The target was the ATP-binding protein of a peptide ABC transporter from Lachnospiraceae, or possibly one domain of it. Proteins of this family use ATP to power transport across membranes.

Target sequence: MKDDLCILSGQEINKVYRSGNEEINIYNNFKFNLNKSEKVAILGPSGCGKSTLLNILSGIDKPDSGKVIYKGKNIFELTDNEMSDIRINNFGFIFQDFHLIPTLSVIDNILIPLVGAGKEYQIDDVINLCERLGLENRLYHLPHQLSGGEKQRVSIARALVNHPDVIFSDEATGNLDYKNSIQVMDMLVSCCSEYEATLVFVTHDNSLIHYADRIVNINAEADNV

The starting design was a minibinder of 63 residues: DKRRRALLKFVRYIKRKLKEQAKESGDDDGDELFERTAKALRKAFPFFPKSDREMALDVFLED

Predicted complex (target, then binder):
Amino acid sequence: MKDDLCILSGQEINKVYRSGNEEINIYNNFKFNLNKSEKVAILGPSGCGKSTLLNILSGIDKPDSGKVIYKGKNIFELTDNEMSDIRINNFGFIFQDFHLIPTLSVIDNILIPLVGAGKEYQIDDVINLCERLGLENRLYHLPHQLSGGEKQRVSIARALVNHPDVIFSDEATGNLDYKNSIQVMDMLVSCCSEYEATLVFVTHDNSLIHYADRIVNINAEADNV
Amino acid sequence: DKRRRALLKFVRYIKRKLKEQAKESGDDDGDELFERTAKALRKAFPFFPKSDREMALDVFLED
């Protein structure tokens, strides 16, 4: 197998949604492998559990059983502090709704992961990242002064500022029109390649799958690979 | 520890900017801005330890 290339591996993941007396199996012995520098699309209809999978793979949520191996460690055996250190230093997150802090400027929003990590940083490196994303004239603007496409580019900068190993992107273009969606995806993929970050993105939009090296369909019947 | 102090300083900075912006925007816009900021604080920081996130939110919600 590709042990030296695999950066993240979900193994025998089981997850059940519970609502009252009902239980719905979302994942049944699900397996997911992610290689360094790979770009993977997770495709499926709205409400099929795509965000739940991202949350499990990133350690935000726990599965009912199974494990996620990141750099030889089962992340579900880590303490909350240990897992949070991985998320702050090694993972990046991009959200459909941006989740920018509305009282902070563009540059201050992007700095959040560096502040959280308590790391020394060079401001010129952060400014260069902003310029790469076309934000050089927006550094001191507030989120309400930005278009949806600009907000998402701020989110991309925030996700990359700590030079993560893996970026988890949850419907990053879902609130954008087509032209802005293409621009955002072009920049995301290009920046991930430049920063040597592995990308996992979830989407329901089939027009975006060409950005990925590999596609994982959610709710497809179990097929042997 | 050093990370917690930095986070507290950052949260206090956010509160100060919120107060400045609410004063410029008026009462109704300020209340909405406060609620949106609180929601963003809960969701934008999946990478902090849970205890630090809850402490930061408690500090933000004081007063």
């Amino acid at each position: 197998m590709k042990d030296d290339l695999c950066i993240l591996s979900g193994q025998e993941i089981n997850k059940v949604y519970r609502s009252g007396n009902e239980e719905i199996n979302i994942y049944n012995n699900f397996k997911f492998n992610l290689n360094k520098s790979e770009k993977v699309a997770i495709l499926g209809p709205s409400g099929c559990g795509k965000s739940t999978l991202l949350n499990i793979l990133s350690g935000i949520d726990k599965p009912d059983s199974g494990k996620v191996i990141y750099k030889g460690k089962n992340i579900f055996e880590l303490t909350d502090n240990e897992m949070s250190d991985i998320r702050i230093n090694n993972f990046g997150f991009i959200f459909q709704d941006f989740h920018l802090i509305p009282t902070l400027s563009v540059i201050d929003n992007i700095l959040i992961p560096l502040v959280g990590a308590g790391k020394e940083y060079q401001i010129d490196d952060v400014i260069n990242l902003c310029e790469r994303l076309g934000l050089e004239n927006r550094l001191y603007h507030l989120p309400h002064q930005l278009s949806g496409g600009e907000k998402q580019r701020v989110s991309i900068a925030r996700a990359l500022v700590n030079h993560p190993d893996v970026i988890f992107s949850d419907e990053a273009t879902g609130n954008l029109d087509y032209k802005n969606s293409i621009q955002v995806m072009d920049m995301l993929v290009s920046c991930c390649s430049e920063y040597e970050a592995t990308l996992v993105f979830v989407t329901h939009d089939n027009s975006l799958i060409h950005y990925a090296d590999r596609i994982v369909n959610i709710n497809a019947e179990a097929d042997n690979v | 520890d050093k990370r917690r102090r930095a986070l507290l300083k950052f949260v206090r900075y956010i509160k100060r900017k919120l107060k400045e912006q609410a004063k410029e925007s008026g009462d109704d816009d300020g209340d909405e801005l406060f609620e949106r900021t609180a929601k963003a604080l809960r969701k934008a920081f999946p990478f902090f330890p849970k205890s630090d996130r809850e402490m930061a939110l408690d500090v933000f919600l004081e007063d």

The site on the target comprised helical residues, among them Asp80, Ser84, Arg87, Ile88, Ile112 and Gly116, the strand residues Phe93 and Phe95, and loops including the stretch from His99 to Leu104. All structures and outcomes were computed, and no affinity was measured. Each design was made from the baseline, the best design up to that point, and compared with it. The starting design, which could not be placed on the target with confidence, was the first baseline.

## Design 1: position 37

Our model estimated that valine in place of Thr37, in the binder's second helix, did not change binding. The change exchanged a hydroxyl for a methyl group while preserving the branched shape. Neither version had a reliable pose from which to read contacts, and threonine was retained.

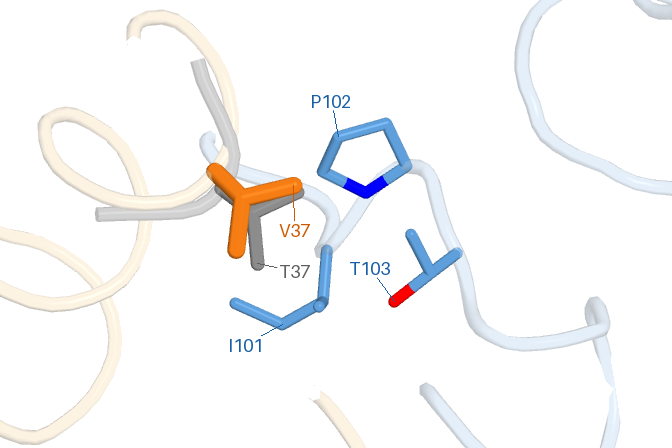
Valine in place of Thr37 near target Ile101, Pro102 and Thr103, with the old side chain gray, the new one orange and target residues blue. In every panel, a dashed line is a polar contact in that particular model; a bond that most other predictions lack is treated as absent in the text.

## Design 2: positions 36 and 43

With glutamate in place of Arg36 and arginine in place of Lys43, both in the second helix, the binder's predicted hold on the target was about the same. Glu36 grazed target Pro102 and Arg43 lay against target His99. These contacts brought no clear advantage, and neither change was kept.

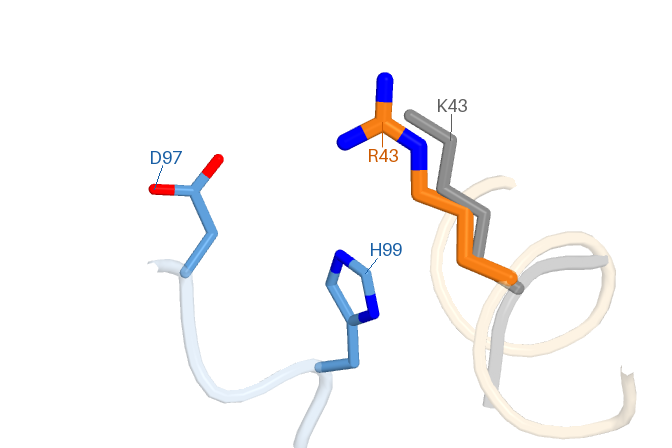
Arginine in place of Lys43, with target Asp97 and His99.

## Design 3: positions 21 and 36

For the variant with lysine in place of Gln21, in the first helix, and asparagine in place of Arg36, the interface was predicted to bind worse. One positive charge was added and another removed. With no dependable pose, the decline could not be traced to either change, and both were discarded.

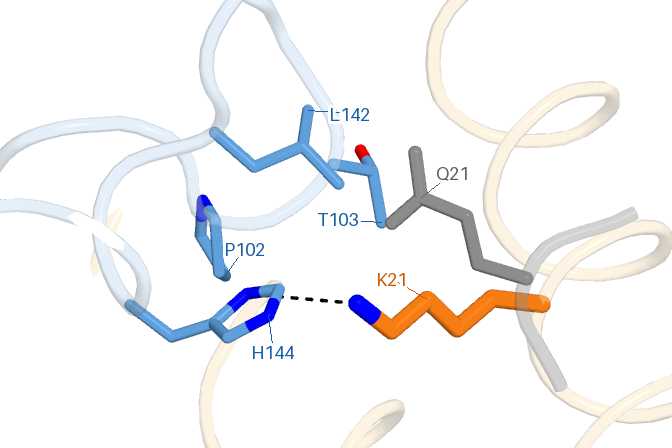
Lysine in place of Gln21, with target Pro102, Thr103, Leu142 and His144.

## Design 4: position 43

Our model estimated that arginine in place of Lys43, now alone, left binding essentially unchanged. The side chain remained long and positively charged, and the binder's placement remained uncertain. The starting design stayed the baseline.

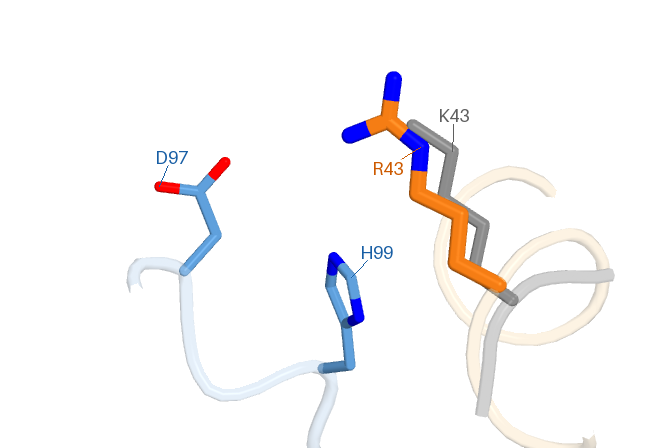
Arginine in place of Lys43, beside target Asp97 and His99.

## Design 5: position 10

With leucine in place of Phe10, in the first helix, the modelled hold on the target was stronger. The binder now adopted a credible pose, in which Leu10 packed against target Ile112. A smaller, more flexible hydrophobic side chain may have fitted this aliphatic surface more easily than a rigid ring. This design became the baseline.

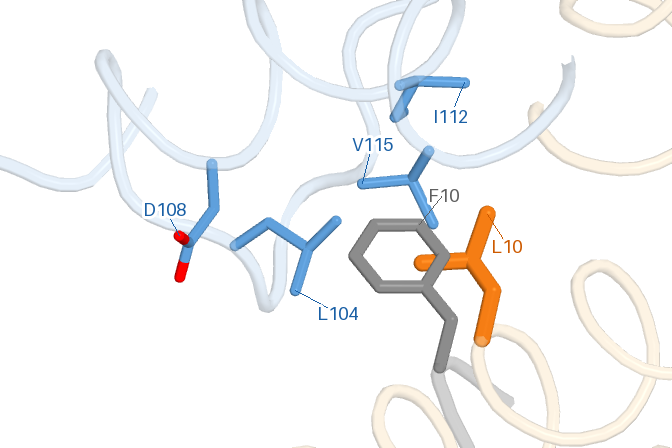
Leucine in place of Phe10, with target Leu104, Asp108, Ile112 and Val115.

## Design 6: positions 21 and 43

For the variant with glutamate in place of Gln21 and valine in place of Lys43, the predicted interface was weaker. In the baseline, Gln21 packed against target Thr103 and hydrogen-bonded to its backbone, while Lys43 rested on target His99. The variant had no trustworthy pose. Altered hydrogen bonding at 21 or the shorter reach of valine at 43 could have been responsible, and neither change was kept.

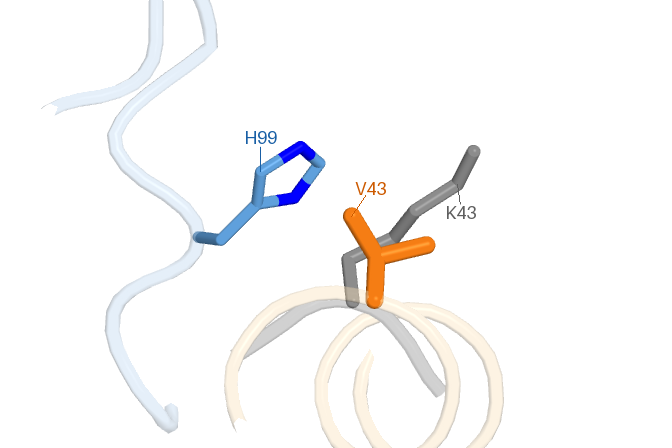
Valine in place of Lys43, with target His99.

## Design 7: position 21

Our model estimated that glutamate in place of Gln21, by itself, diminished binding. The hydrogen bond to the backbone of target Thr103 disappeared, and Glu21 only brushed Thr103, Leu142 and His144. Elsewhere, binder Tyr13 lost its hydrogen bond to target Asp108, and binder Pro46 its packing on target Phe95. Glutamine's amide can donate a hydrogen bond whereas a carboxylate cannot, which plausibly explained the difference. Gln21 was retained.

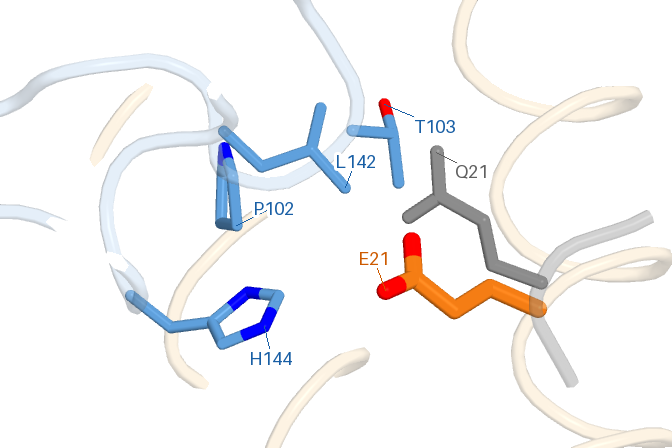
Glutamate in place of Gln21, with target Pro102, Thr103, Leu142 and His144.

## Design 8: position 41

With tryptophan in place of Leu41, in the second helix, the computed hold on the target was much as before. Leucine had packed against target Ile101, whereas the larger indole made only glancing contact with it. The extra bulk appeared to be tolerated without adding useful packing, and the baseline stood.

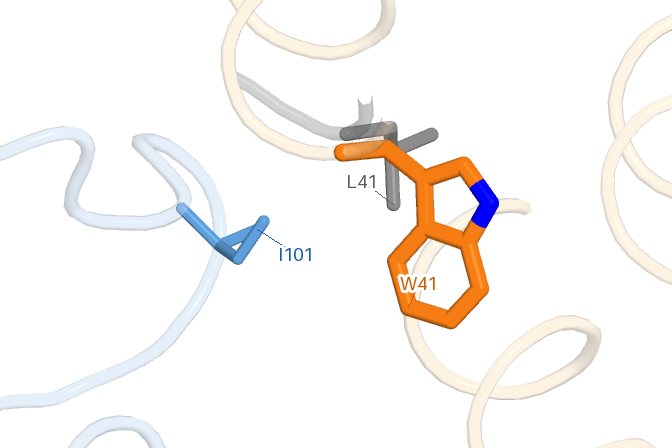
Tryptophan in place of Leu41, with target Ile101.

## Design 9: position 48

For the variant with valine in place of Phe48, in the loop after the second helix, binding was predicted to be worse. The ring had lain against target Gly116, and without it the binder could not be placed reliably. Glycine leaves the backbone exposed for a flat ring to cover, and valine was probably too short to do so. The change was discarded.

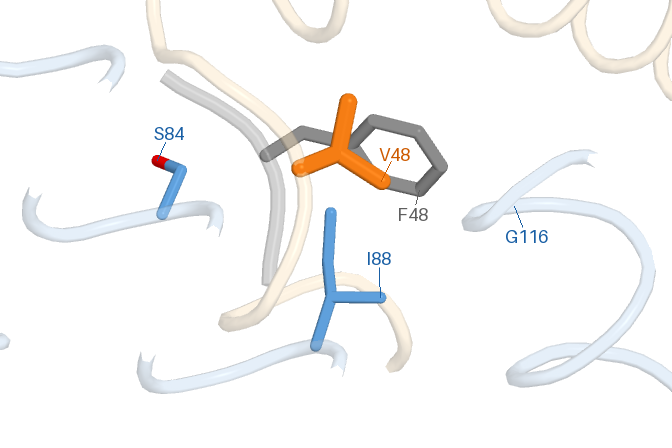
Valine in place of Phe48, with target Ser84, Ile88 and Gly116.

## Design 10: positions 43 and 48

Our model estimated that asparagine in place of Lys43, together with isoleucine in place of Phe48, reduced binding. The original residues had packed on target His99 and Gly116, respectively, and no convincing pose survived their replacement. The result was consistent with a preference for a ring at 48, although asparagine could also have contributed. Neither change was carried forward.

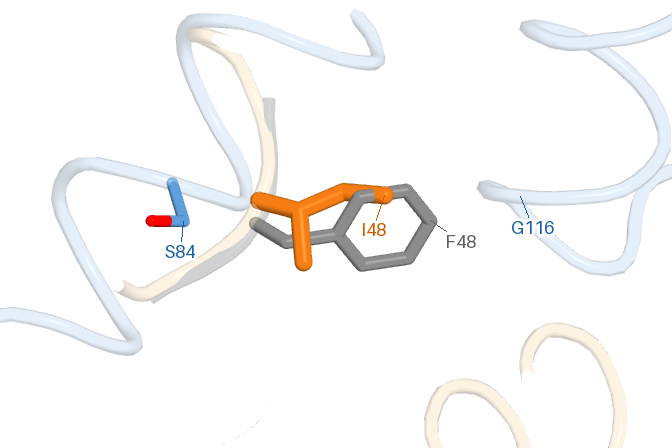
Isoleucine in place of Phe48, with target Ser84 and Gly116.

## Design 11: position 14

With leucine in place of Ile14, in the first helix, the predicted hold on the target was far weaker. Isoleucine had packed against target Ile101 and Leu104, but the variant lacked a dependable pose. The two side chains have the same size and differ in where they branch, so this patch seemed to select for shape as well as hydrophobicity. Ile14 was retained.

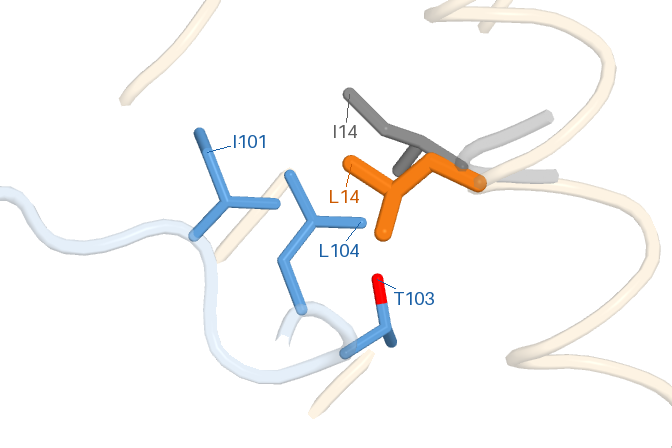
Leucine in place of Ile14, with the variant laid onto the baseline's pose beside target Ile101, Thr103 and Leu104.

## Design 12: position 47

For the variant with methionine in place of Phe47, in the loop, the interface was predicted to bind better. Phenylalanine had packed on target Ile88, Phe93 and Pro113, whereas methionine packed on Arg87 and Ile88. The backbone hydrogen bond to target Ser84 persisted, although binder Leu33 lost its packing on target Pro102. The flexible chain may have fitted this part of the target with less strain than the ring. This design became the baseline, carrying Leu10 and Met47.

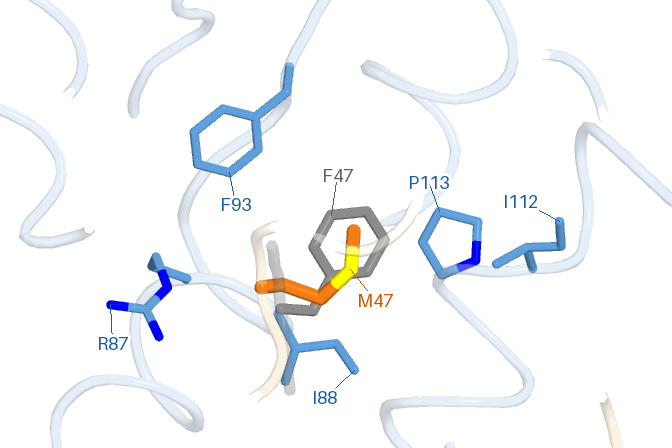
Methionine in place of Phe47, with target Arg87, Ile88, Phe93, Ile112 and Pro113.

## Design 13: positions 47 and 48

Our model estimated that glutamine in place of Met47 and arginine in place of Phe48 greatly diminished binding. Met47 had packed on target Arg87 and Ile88, and Phe48 on Ile88 and Gly116. The variant could no longer be positioned with confidence. Burying polar and charged groups on this largely nonpolar surface was probably costly, although the two effects could not be separated. Both changes were discarded.

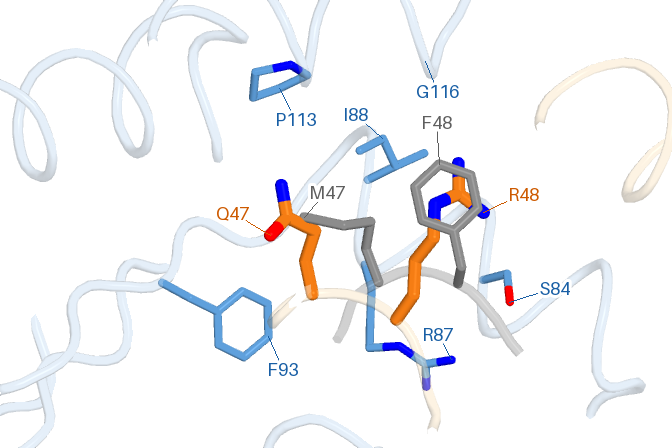
Glutamine in place of Met47 and arginine in place of Phe48, with target Ser84, Arg87, Ile88, Phe93, Pro113 and Gly116.

## Design 14: positions 14 and 36

With leucine in place of Ile14 and serine in place of Arg36, the modelled hold on the target was much weaker. Ile14 had been seated against target Ile101 and Leu104, while Arg36 had only skimmed target Pro102. The pose again became unreliable. Since Leu14 alone had done the same in design 11, it was the likelier cause. The baseline stood.

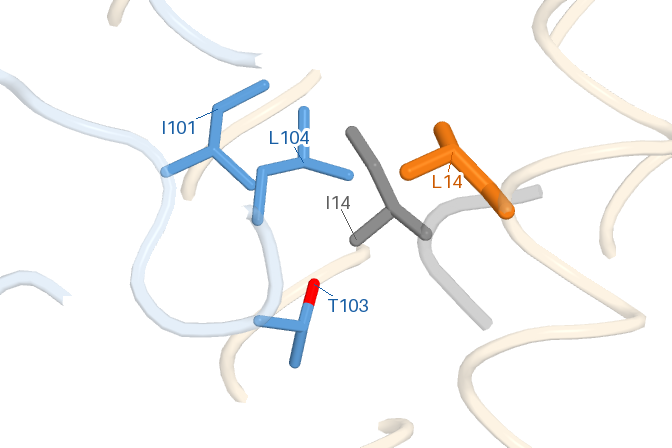
Leucine in place of Ile14, with target Ile101, Thr103 and Leu104.

## Design 15: positions 46 and 49

For the variant with serine in place of both Pro46 and Pro49, in the loop, the interface was predicted to bind far better. Ser46 gave up the proline's packing on target Ile60, Phe93 and Phe95 but kept the backbone hydrogen bond to Arg87. Where Pro49 had packed on target Ser84, Ser49 formed a backbone hydrogen bond to it and packed on Asp80. In the binder's first helix, Arg3 lost a hydrogen bond to the backbone of target Asn81 and gained packing on Ala117, while Leu7 settled against target Gly116 with a hydrogen bond between their backbones.

Proline restricts the backbone and has no amide hydrogen to donate, so the serines may have freed the loop to fit and bond more closely. Neither was tested alone. Both were carried into the new baseline.

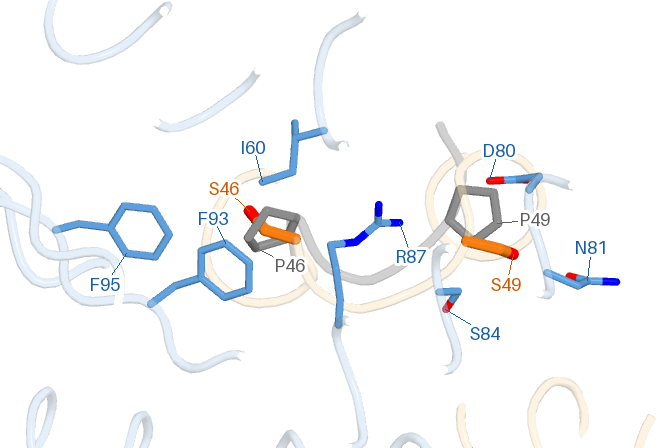
Serine in place of Pro46 and Pro49, with target Ile60, Asp80, Asn81, Ser84, Arg87, Phe93 and Phe95.

## Design 16: position 48

Our model estimated that tyrosine in place of Phe48 made no appreciable difference to binding. Tyrosine preserved the backbone hydrogen bond to target Arg87 and the packing on Ile88, Gly116 and Ala117, but traded packing on Ile112 for a hydrogen bond to its backbone. Either ring appeared able to cover this surface, and phenylalanine was retained.

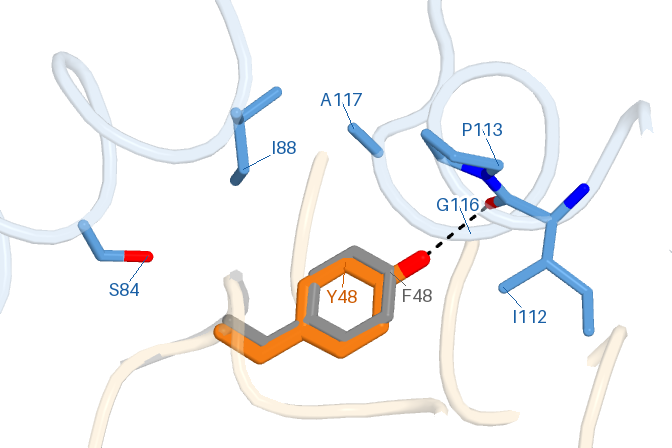
Tyrosine in place of Phe48, with target Ser84, Ile88, Ile112, Pro113, Gly116 and Ala117.

## Design 17: position 47

With phenylalanine in place of Met47, restoring the original residue, the predicted hold on the target was far weaker. The ring kept methionine's backbone hydrogen bonds to target Ser84 and Arg87 and its packing on Arg87, Ile88 and Pro113, and also reached Phe93. Binder Ser49 gained a hydrogen bond to target Asn81. However, binder Leu7 lost its hydrogen bond and packing with target Gly116, and binder Ala44 lost its packing on target Ile101. The rigid ring may have shifted the binder at the expense of both helices. Met47 was retained.

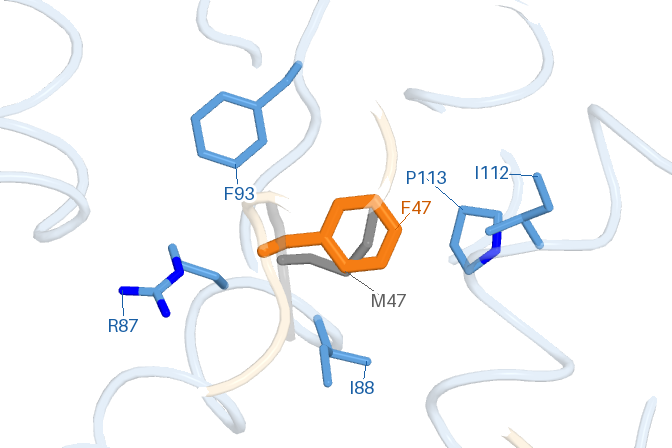
Phenylalanine in place of Met47, with target Arg87, Ile88, Phe93, Ile112 and Pro113.

## The resulting design and the target's preferences

Design 15 was the best overall, with a confidently modelled interface and far better predicted binding than the starting design. It carried leucine in place of Phe10, methionine in place of Phe47, and serine in place of Pro46 and Pro49.

Final sequence: DKRRRALLKLVRYIKRKLKEQAKESGDDDGDELFERTAKALRKAFSMFSKSDREMALDVFLED

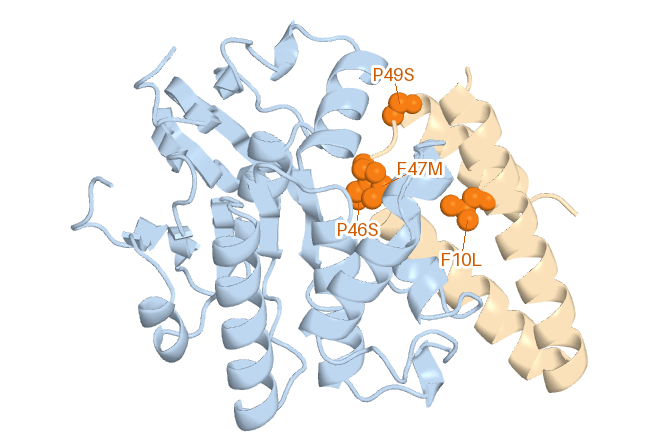
The final complex, with the target pale blue, the binder pale orange and the side chains that differ from the starting design as orange spheres.

The predictions favored an interface carried by the binder's first helix and the loop at positions 46 to 49, with the second helix lying along target His99 to Thr103. In the first helix, they favored leucine at 10 against target Ile112, isoleucine at 14 against Ile101 and Leu104, and the neutral amide of glutamine at 21 beside the backbone of Thr103. In the loop, they favored flexible, hydrophobic methionine at 47 against target Arg87, Ile88 and Pro113, an aromatic ring at 48 over Ile88 and Gly116, and the pair of serines at 46 and 49, with the loop's backbone bonded to target Ser84 and Arg87.

Extra bulk at 41 offered no predicted gain. The choices to avoid, according to the predictions, were phenylalanine at 10 or 47, leucine at 14, glutamate at 21, a short branched side chain at 48, polar or charged residues at 47 and 48 together, and the original pair of loop prolines.